Designing a minibinder against the ThsB TIR-like domain

A tryptophan on a helix is the landmark of this site on the TIR-like domain of ThsB, a protein of the bacterial Thoeris antiphage system. Nothing here comes from a binding experiment: every structure and every effect is a computed prediction.

Target sequence: MEHPRAFISFRMEDRWARDFLREHARNAKDEVEFIDYSIQDPFDSSWKNKCKLRIAETKGTIVLIGATTYQSEPVEWEIKETLEQGHQIFGIQVNDGETHPLPKGIPSESVIRWDFTQISSRLSTWV

Starting binder, 65 residues: LSKEQFKNYENAIQAQRNAIKLIREGRRKLESGEMSLEKALADIRLGIKMYELALEYLEEEARRQ

Computed backbone of the complex, before any changes:
Amino acid sequence: MEHPRAFISFRMEDRWARDFLREHARNAKDEVEFIDYSIQDPFDSSWKNKCKLRIAETKGTIVLIGATTYQSEPVEWEIKETLEQGHQIFGIQVNDGETHPLPKGIPSESVIRWDFTQISSRLSTWV
Amino acid sequence: LSKEQFKNYENAIQAQRNAIKLIREGRRKLESGEMSLEKALADIRLGIKMYELALEYLEEEARRQ
């Protein structure tokens, strides 16, 4: 049985949330593989083409929503690309007790709070 | 602090905050009967890992000097 793949779209200041999500899945023995495109070289002009391929390998995108995520042009692009590929998407408000502005393109009904039961439930519907 | 150093500092703080919250919530749920001892121990181990990540973020910054 192939394990599902999920793309993670986030700003580096929210890297803790990506890492926490990965470690929680490992701890729960979930077979979900998380893929992201952390910009390692800010001068790499081919990142969109590489990111398109990464998204194409996944069932959908998880958007990690921190305080400044709504300002991120790369996150906005990744949302748009996910939707253009016809993939599923949901967002996570990563800071408990706070509701941050949403990046453009993500439906508000697709945004959940940081709750591993809800996260796992959403991912289980990705076929 | 530079913008990049501030981001690493913020990652460390957020990792620590969420580690503490996970441990406290796990303990509360264990005491209320909502969580088994096995799950509570798993959450404690996860919290320790998140504290270690906070150190890793700061060590990465120190290596850039």

The tryptophan is W16, and its neighbours on the target include R15, D19, F20, E23 and H24, with D96 on a nearby loop. The binder faces them with two helices. Every substitution is in the binder, and each variant is compared with the template, meaning the best design so far. The starting binder is the first template.

1. What does L46K do to complex formation with the target? Complex formation is predicted to be disfavoured. On binder helix 2, L46 rests against target F20, E23 and H24, and with lysine there the binder cannot be placed reliably. Although lysine could in principle pair with E23, a charge beside the F20 ring probably costs more than that pairing offers. The template keeps its leucine.

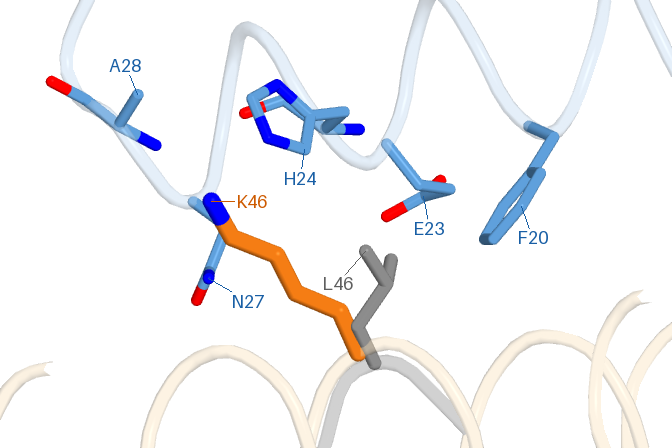
L46K laid onto the template's pose near target F20, E23 and H24, with the old side chain gray, the new one orange and target residues blue. Only one of the repeated predictions is pictured each time, with dashes for its possible hydrogen bonds; the discussion ignores those that don't recur across predictions.

2. Would Y57S hurt the binder's grip on the target? Yes, it is expected to weaken binding. Y57, on binder helix 2, lies against target R15 and W16 and hydrogen-bonds to D19. The serine variant has no dependable pose. Serine retains a hydroxyl, but it lacks the ring and is probably too short to reach the same partners, so tyrosine stays.

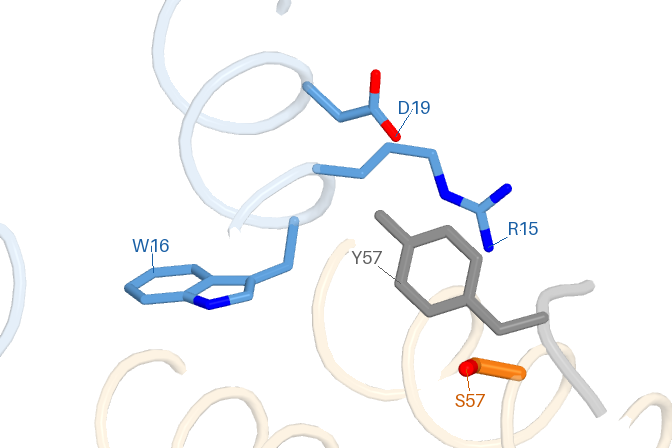
Y57S with target R15, W16 and D19.

3. Is the effect of M50V on affinity positive, negative or null? The predicted effect is negative. M50, on binder helix 2, touches target F20, and the valine variant's placement is uncertain. A flexible methionine can mould itself to an aromatic ring, whereas the shorter valine may leave a gap. The template is unchanged.

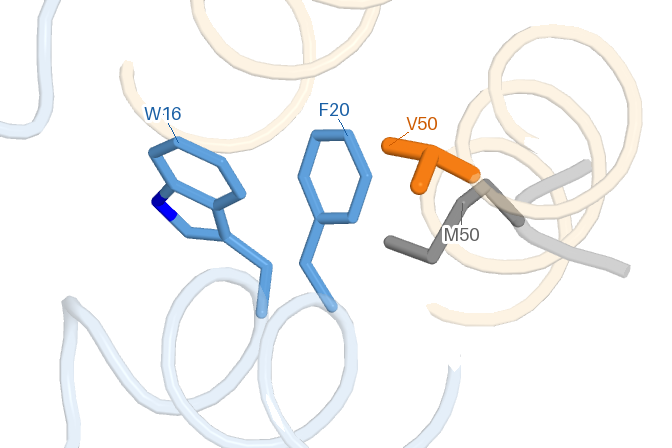
M50V beside target W16 and F20.

4. If E60I were made, would binding suffer? Yes, binding is predicted to suffer. Toward the end of binder helix 2, E60 forms a salt bridge with target R15. Isoleucine has no charge to offer the arginine, which may explain the setback, though the modelled complex is too uncertain to show new contacts. Glutamate is retained.

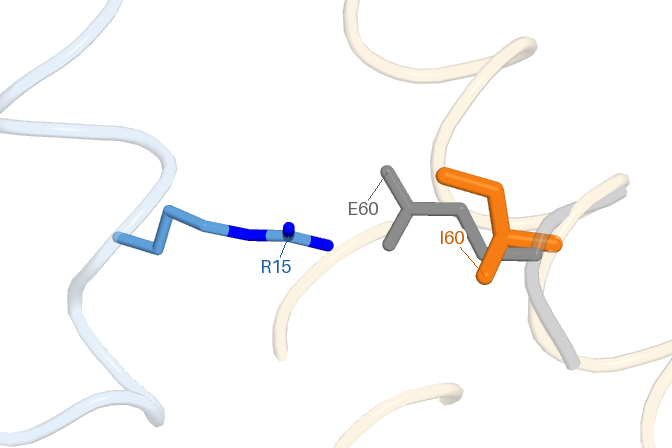
E60I laid onto the template's pose, next to target R15.

5. Would N11K give a stronger or a weaker binder? A weaker one, by prediction. N11, on binder helix 1, touches target E13 and hydrogen-bonds to the backbone of M12, R15 and W16. No trustworthy pose emerges with lysine. A short amide can both donate and accept hydrogen bonds, and a long side chain that only donates probably cannot take its place. Asparagine stays.

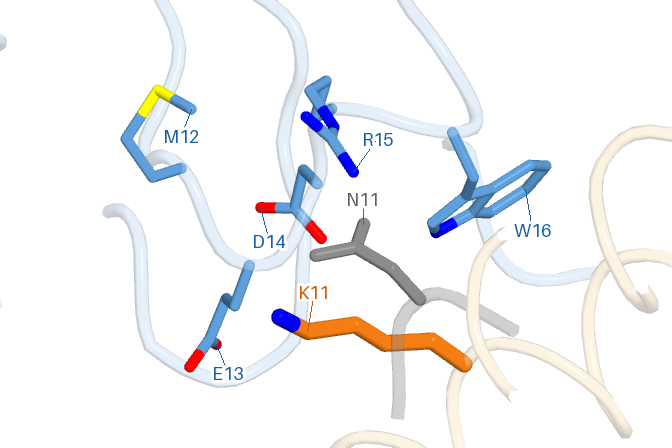
N11K with the target stretch from M12 to W16.

6. How does Y57A affect complex formation? The complex is predicted to be less favoured. Alanine removes both the ring that meets target R15 and W16 and the hydroxyl available to D19, and the binder's position becomes uncertain. Together with the serine result, this suggests that a small side chain cannot span the distance from helix 2 to these residues. The template keeps Y57.

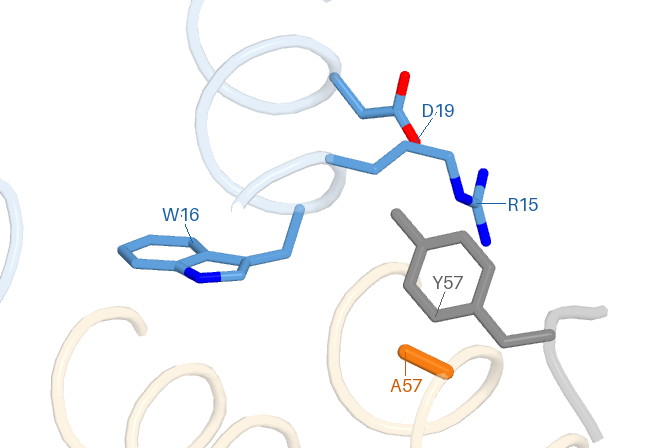
Y57A facing target R15, W16 and D19.

7. Would E60L loosen the binder's grip? Yes, modelled binding weakens. Leucine cannot preserve the salt bridge from binder E60 to target R15, and no reliable arrangement is found. Leucine generally suits helices better than isoleucine does, yet both lose, so the missing charge is the likelier shared cause. The substitution is dropped.

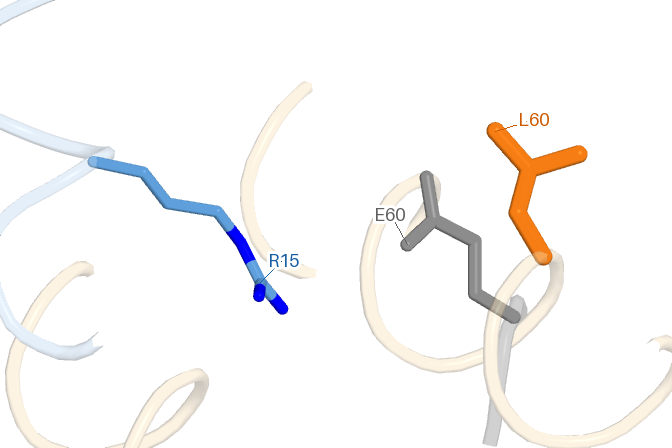
E60L beside target R15.

8. Is the effect of N11R on affinity positive, negative or null? It is computed to be negative. Arginine is rich in hydrogen-bond donors and might attract target E13, but the variant yields no pose firm enough to interpret. Like lysine, it is probably too long to sit where binder N11 meets the target backbone. The starting binder remains the template.

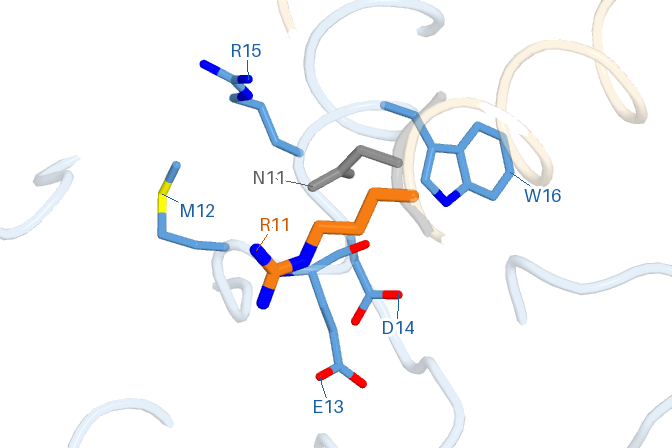
N11R laid onto the template's pose, along target M12 to W16.

9. If N18H were made, would binding suffer? No, binding is predicted to improve. N18, on binder helix 1, contacts target W16 and F20. Histidine keeps both, reaches target D96 and W114, and hydrogen-bonds to the backbone of V94. Its ring seems well suited to a spot that combines aromatic walls with a polar backbone group. Elsewhere, binder N11 gains hydrogen bonds to target W16 and the E13 backbone, and binder Q14 gains one to the target D96 backbone. This variant becomes the template.

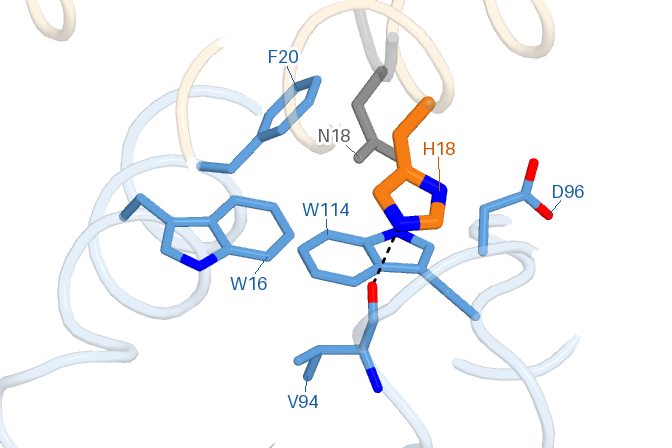
N18H with target W16, F20, V94, D96 and W114, the earlier binder laid onto the new pose.

10. Would N11Q make the binder stronger or weaker? Weaker, according to the prediction. In the new template, binder N11 hydrogen-bonds to target W16 and the backbone of E13. Glutamine still touches both residues but makes neither bond, suggesting that an extra methylene puts the amide out of register. Binder K7 also loses contact with target E13, and binder D43 loses its hydrogen bond to target N27. Asparagine is kept.

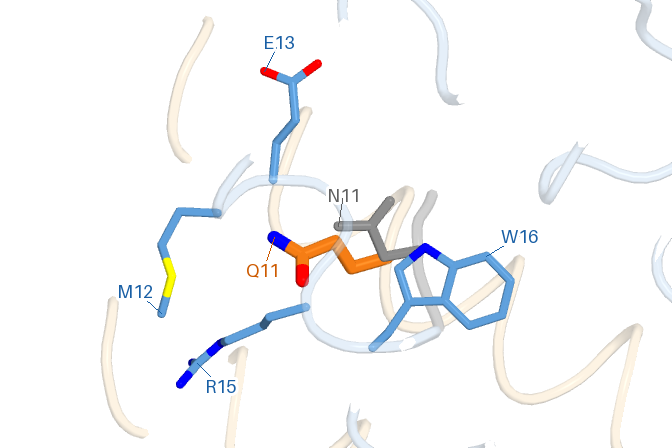
N11Q with target M12, E13, R15 and W16.

11. What does Q14Y do to complex formation? It is predicted to leave it about the same. Q14, on binder helix 1, contacts target W16, N95 and D96 and bonds to the D96 backbone, while tyrosine touches only W16. Binder A15 and R17 lose their contacts with target W16 and D96, respectively. Binder N11 trades its bond to the W16 side chain for bonds to the backbone of target M12, R15 and W16, which may offset the losses. The template keeps Q14.

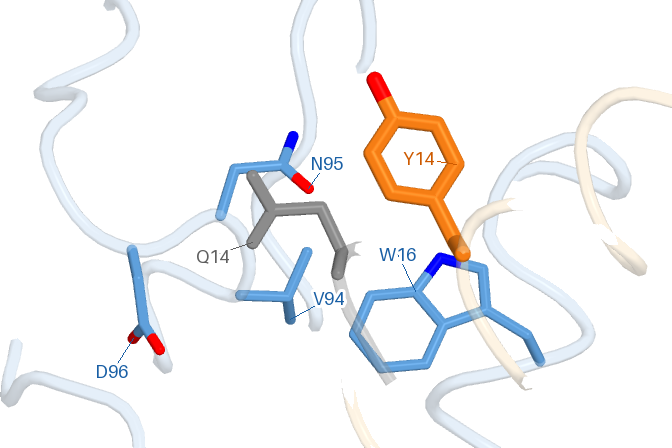
Q14Y near target W16, V94, N95 and D96.

12. Would M50I hurt the binder's grip? No, predicted binding holds roughly steady. Binder M50 now lies against target F20 and E23, and isoleucine does the same, although the backbone of binder A42 loses its hydrogen bond to target N27. Isoleucine may supply the reach that valine lacks, but the two are tested on different templates. Methionine stays.

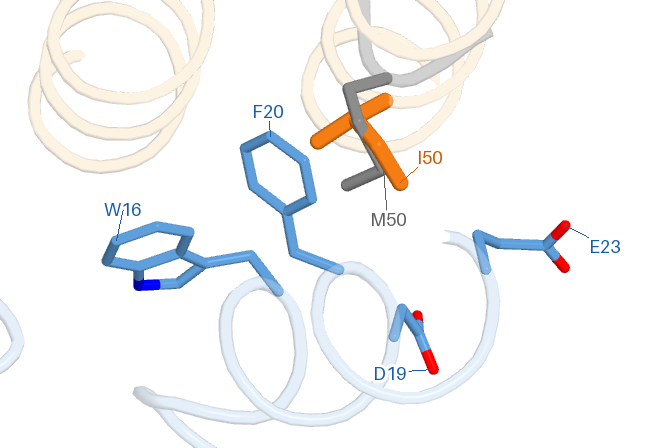
M50I with target W16, D19, F20 and E23.

13. Is the effect of Q5L on affinity positive, negative or null? Positive, and the predicted gain is large. Position 5 lies early in binder helix 1, where neither glutamine nor leucine makes a lasting contact with the target, so the contacts do not explain the result. Leucine might stabilise the helix or the binder's own fold, but that is conjecture. Q5L joins N18H in the template.

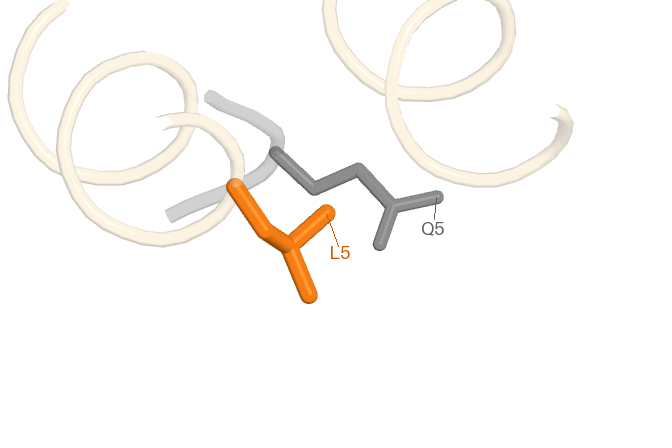
Q5L, with no target residue near enough to be drawn.

14. If R17K were made, would binding suffer? No, it is expected to stay about level. R17, on binder helix 1, leans on target D96 and forms a salt bridge with it, whereas lysine only grazes that residue. This particular bridge therefore seems dispensable, perhaps because the positive charge remains and binder K21 also pairs with D96 in the template. Arginine is retained.

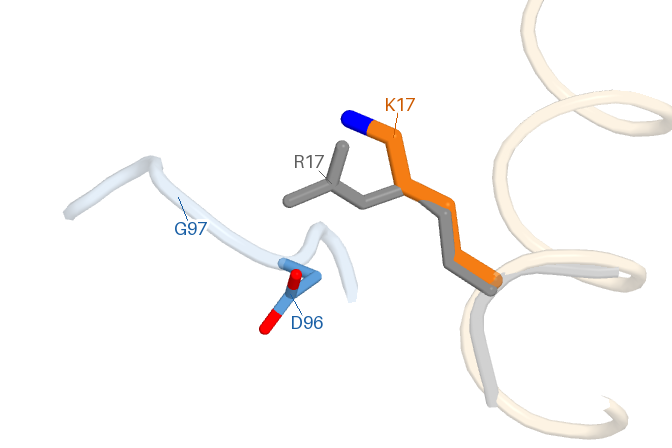
R17K beside target D96 and G97.

15. Would M50F give a stronger or a weaker binder? A much weaker one is predicted. In this template, binder M50 contacts target D19, F20 and E23, while phenylalanine meets F20 and F116. The surrounding packing shifts too: target F20 gains binder A15 and L53 but loses A19 and L46, and binder L22 parts from target H24. The bulky, rigid ring probably disrupts a fit that accommodates methionine or isoleucine. The template is unchanged.

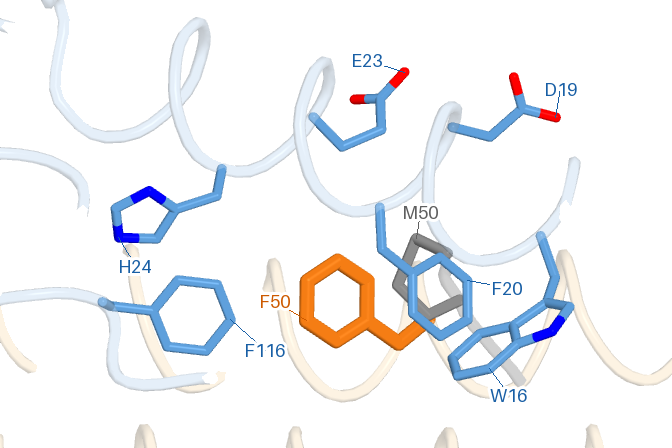
M50F among target W16, D19, F20, E23, H24 and F116.

16. What does N11Q do to complex formation now that the template carries Q5L? Complex formation is predicted to be strongly disfavoured. Glutamine again touches target E13 and W16 without asparagine's hydrogen bonds to them. It gains a bond to target R15, and binder L22 picks up target F20, but binder Q14 loses its contact with target N95 and its bond to the D96 backbone. The longer side chain appears to disturb the seating of helix 1. Asparagine stays.

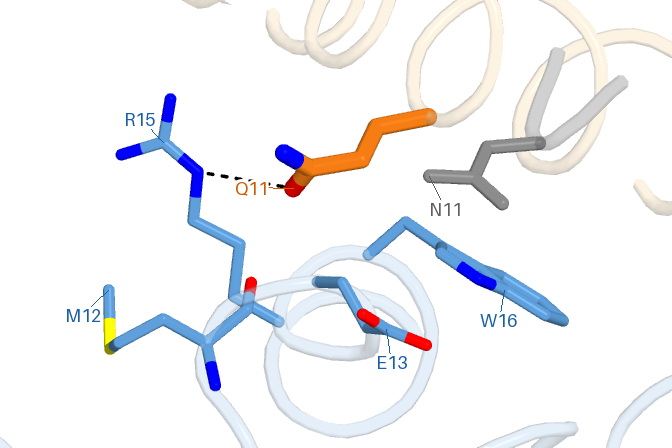
N11Q alongside target M12, E13, R15 and W16.

17. Would A42K hurt the binder's grip? No, computed binding is about the same. A42, on binder helix 2, hydrogen-bonds to target N27 through its backbone, and lysine preserves that bond, which plausibly explains the tolerance. Neighbouring binder D43 loses its own bond to N27 at no evident net cost. The template keeps alanine.

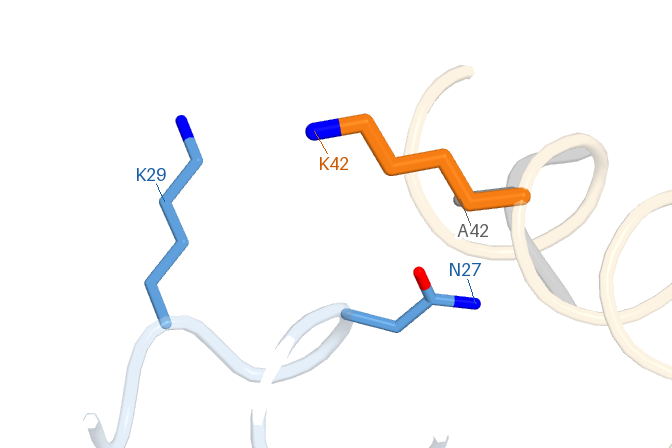
A42K near target N27 and K29.

The best design overall carries Q5L and N18H. It is predicted to bind far better than the starting binder, and its interface is modelled with confidence.

Final binder sequence: LSKELFKNYENAIQAQRHAIKLIREGRRKLESGEMSLEKALADIRLGIKMYELALEYLEEEARRQ

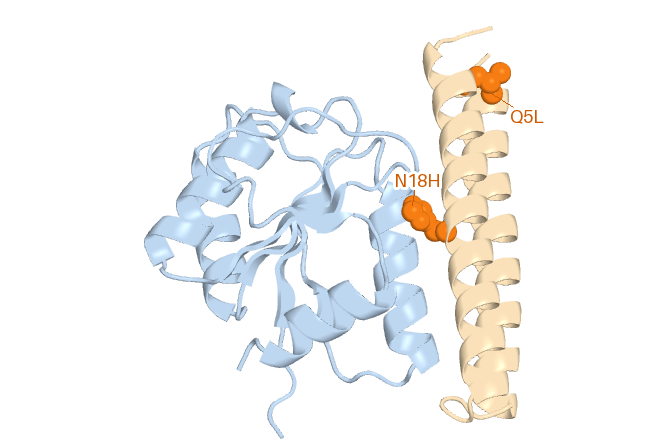
The whole final complex, with the target pale blue, the binder pale orange and the substituted side chains L5 and H18 as orange spheres.

The predictions favour a binder that covers target W16 and F20 with closely fitted side chains and surrounds them with polar contacts. On binder helix 1, they favour asparagine at 11, bonding to target W16 and the E13 backbone, and histidine at 18, touching target W16 and W114 while bonding to the V94 backbone. Leucine at binder position 5 is strongly favoured over glutamine, for reasons the interface does not reveal.

On binder helix 2, the preferred residues are leucine at 46 and a medium-sized hydrophobic side chain, methionine or isoleucine, at 50, both against target F20. Tyrosine at 57 serves target R15, W16 and D19, and glutamate at 60 pairs with R15. Binder positions 14, 17 and 42 each tolerate the one substitution tried, without a gain.

The changes to avoid, by prediction, are longer side chains at binder position 11, lysine at 46, a side chain as short as valine or as bulky as phenylalanine at 50, small residues at 57, and hydrophobic replacements for the acid at 60.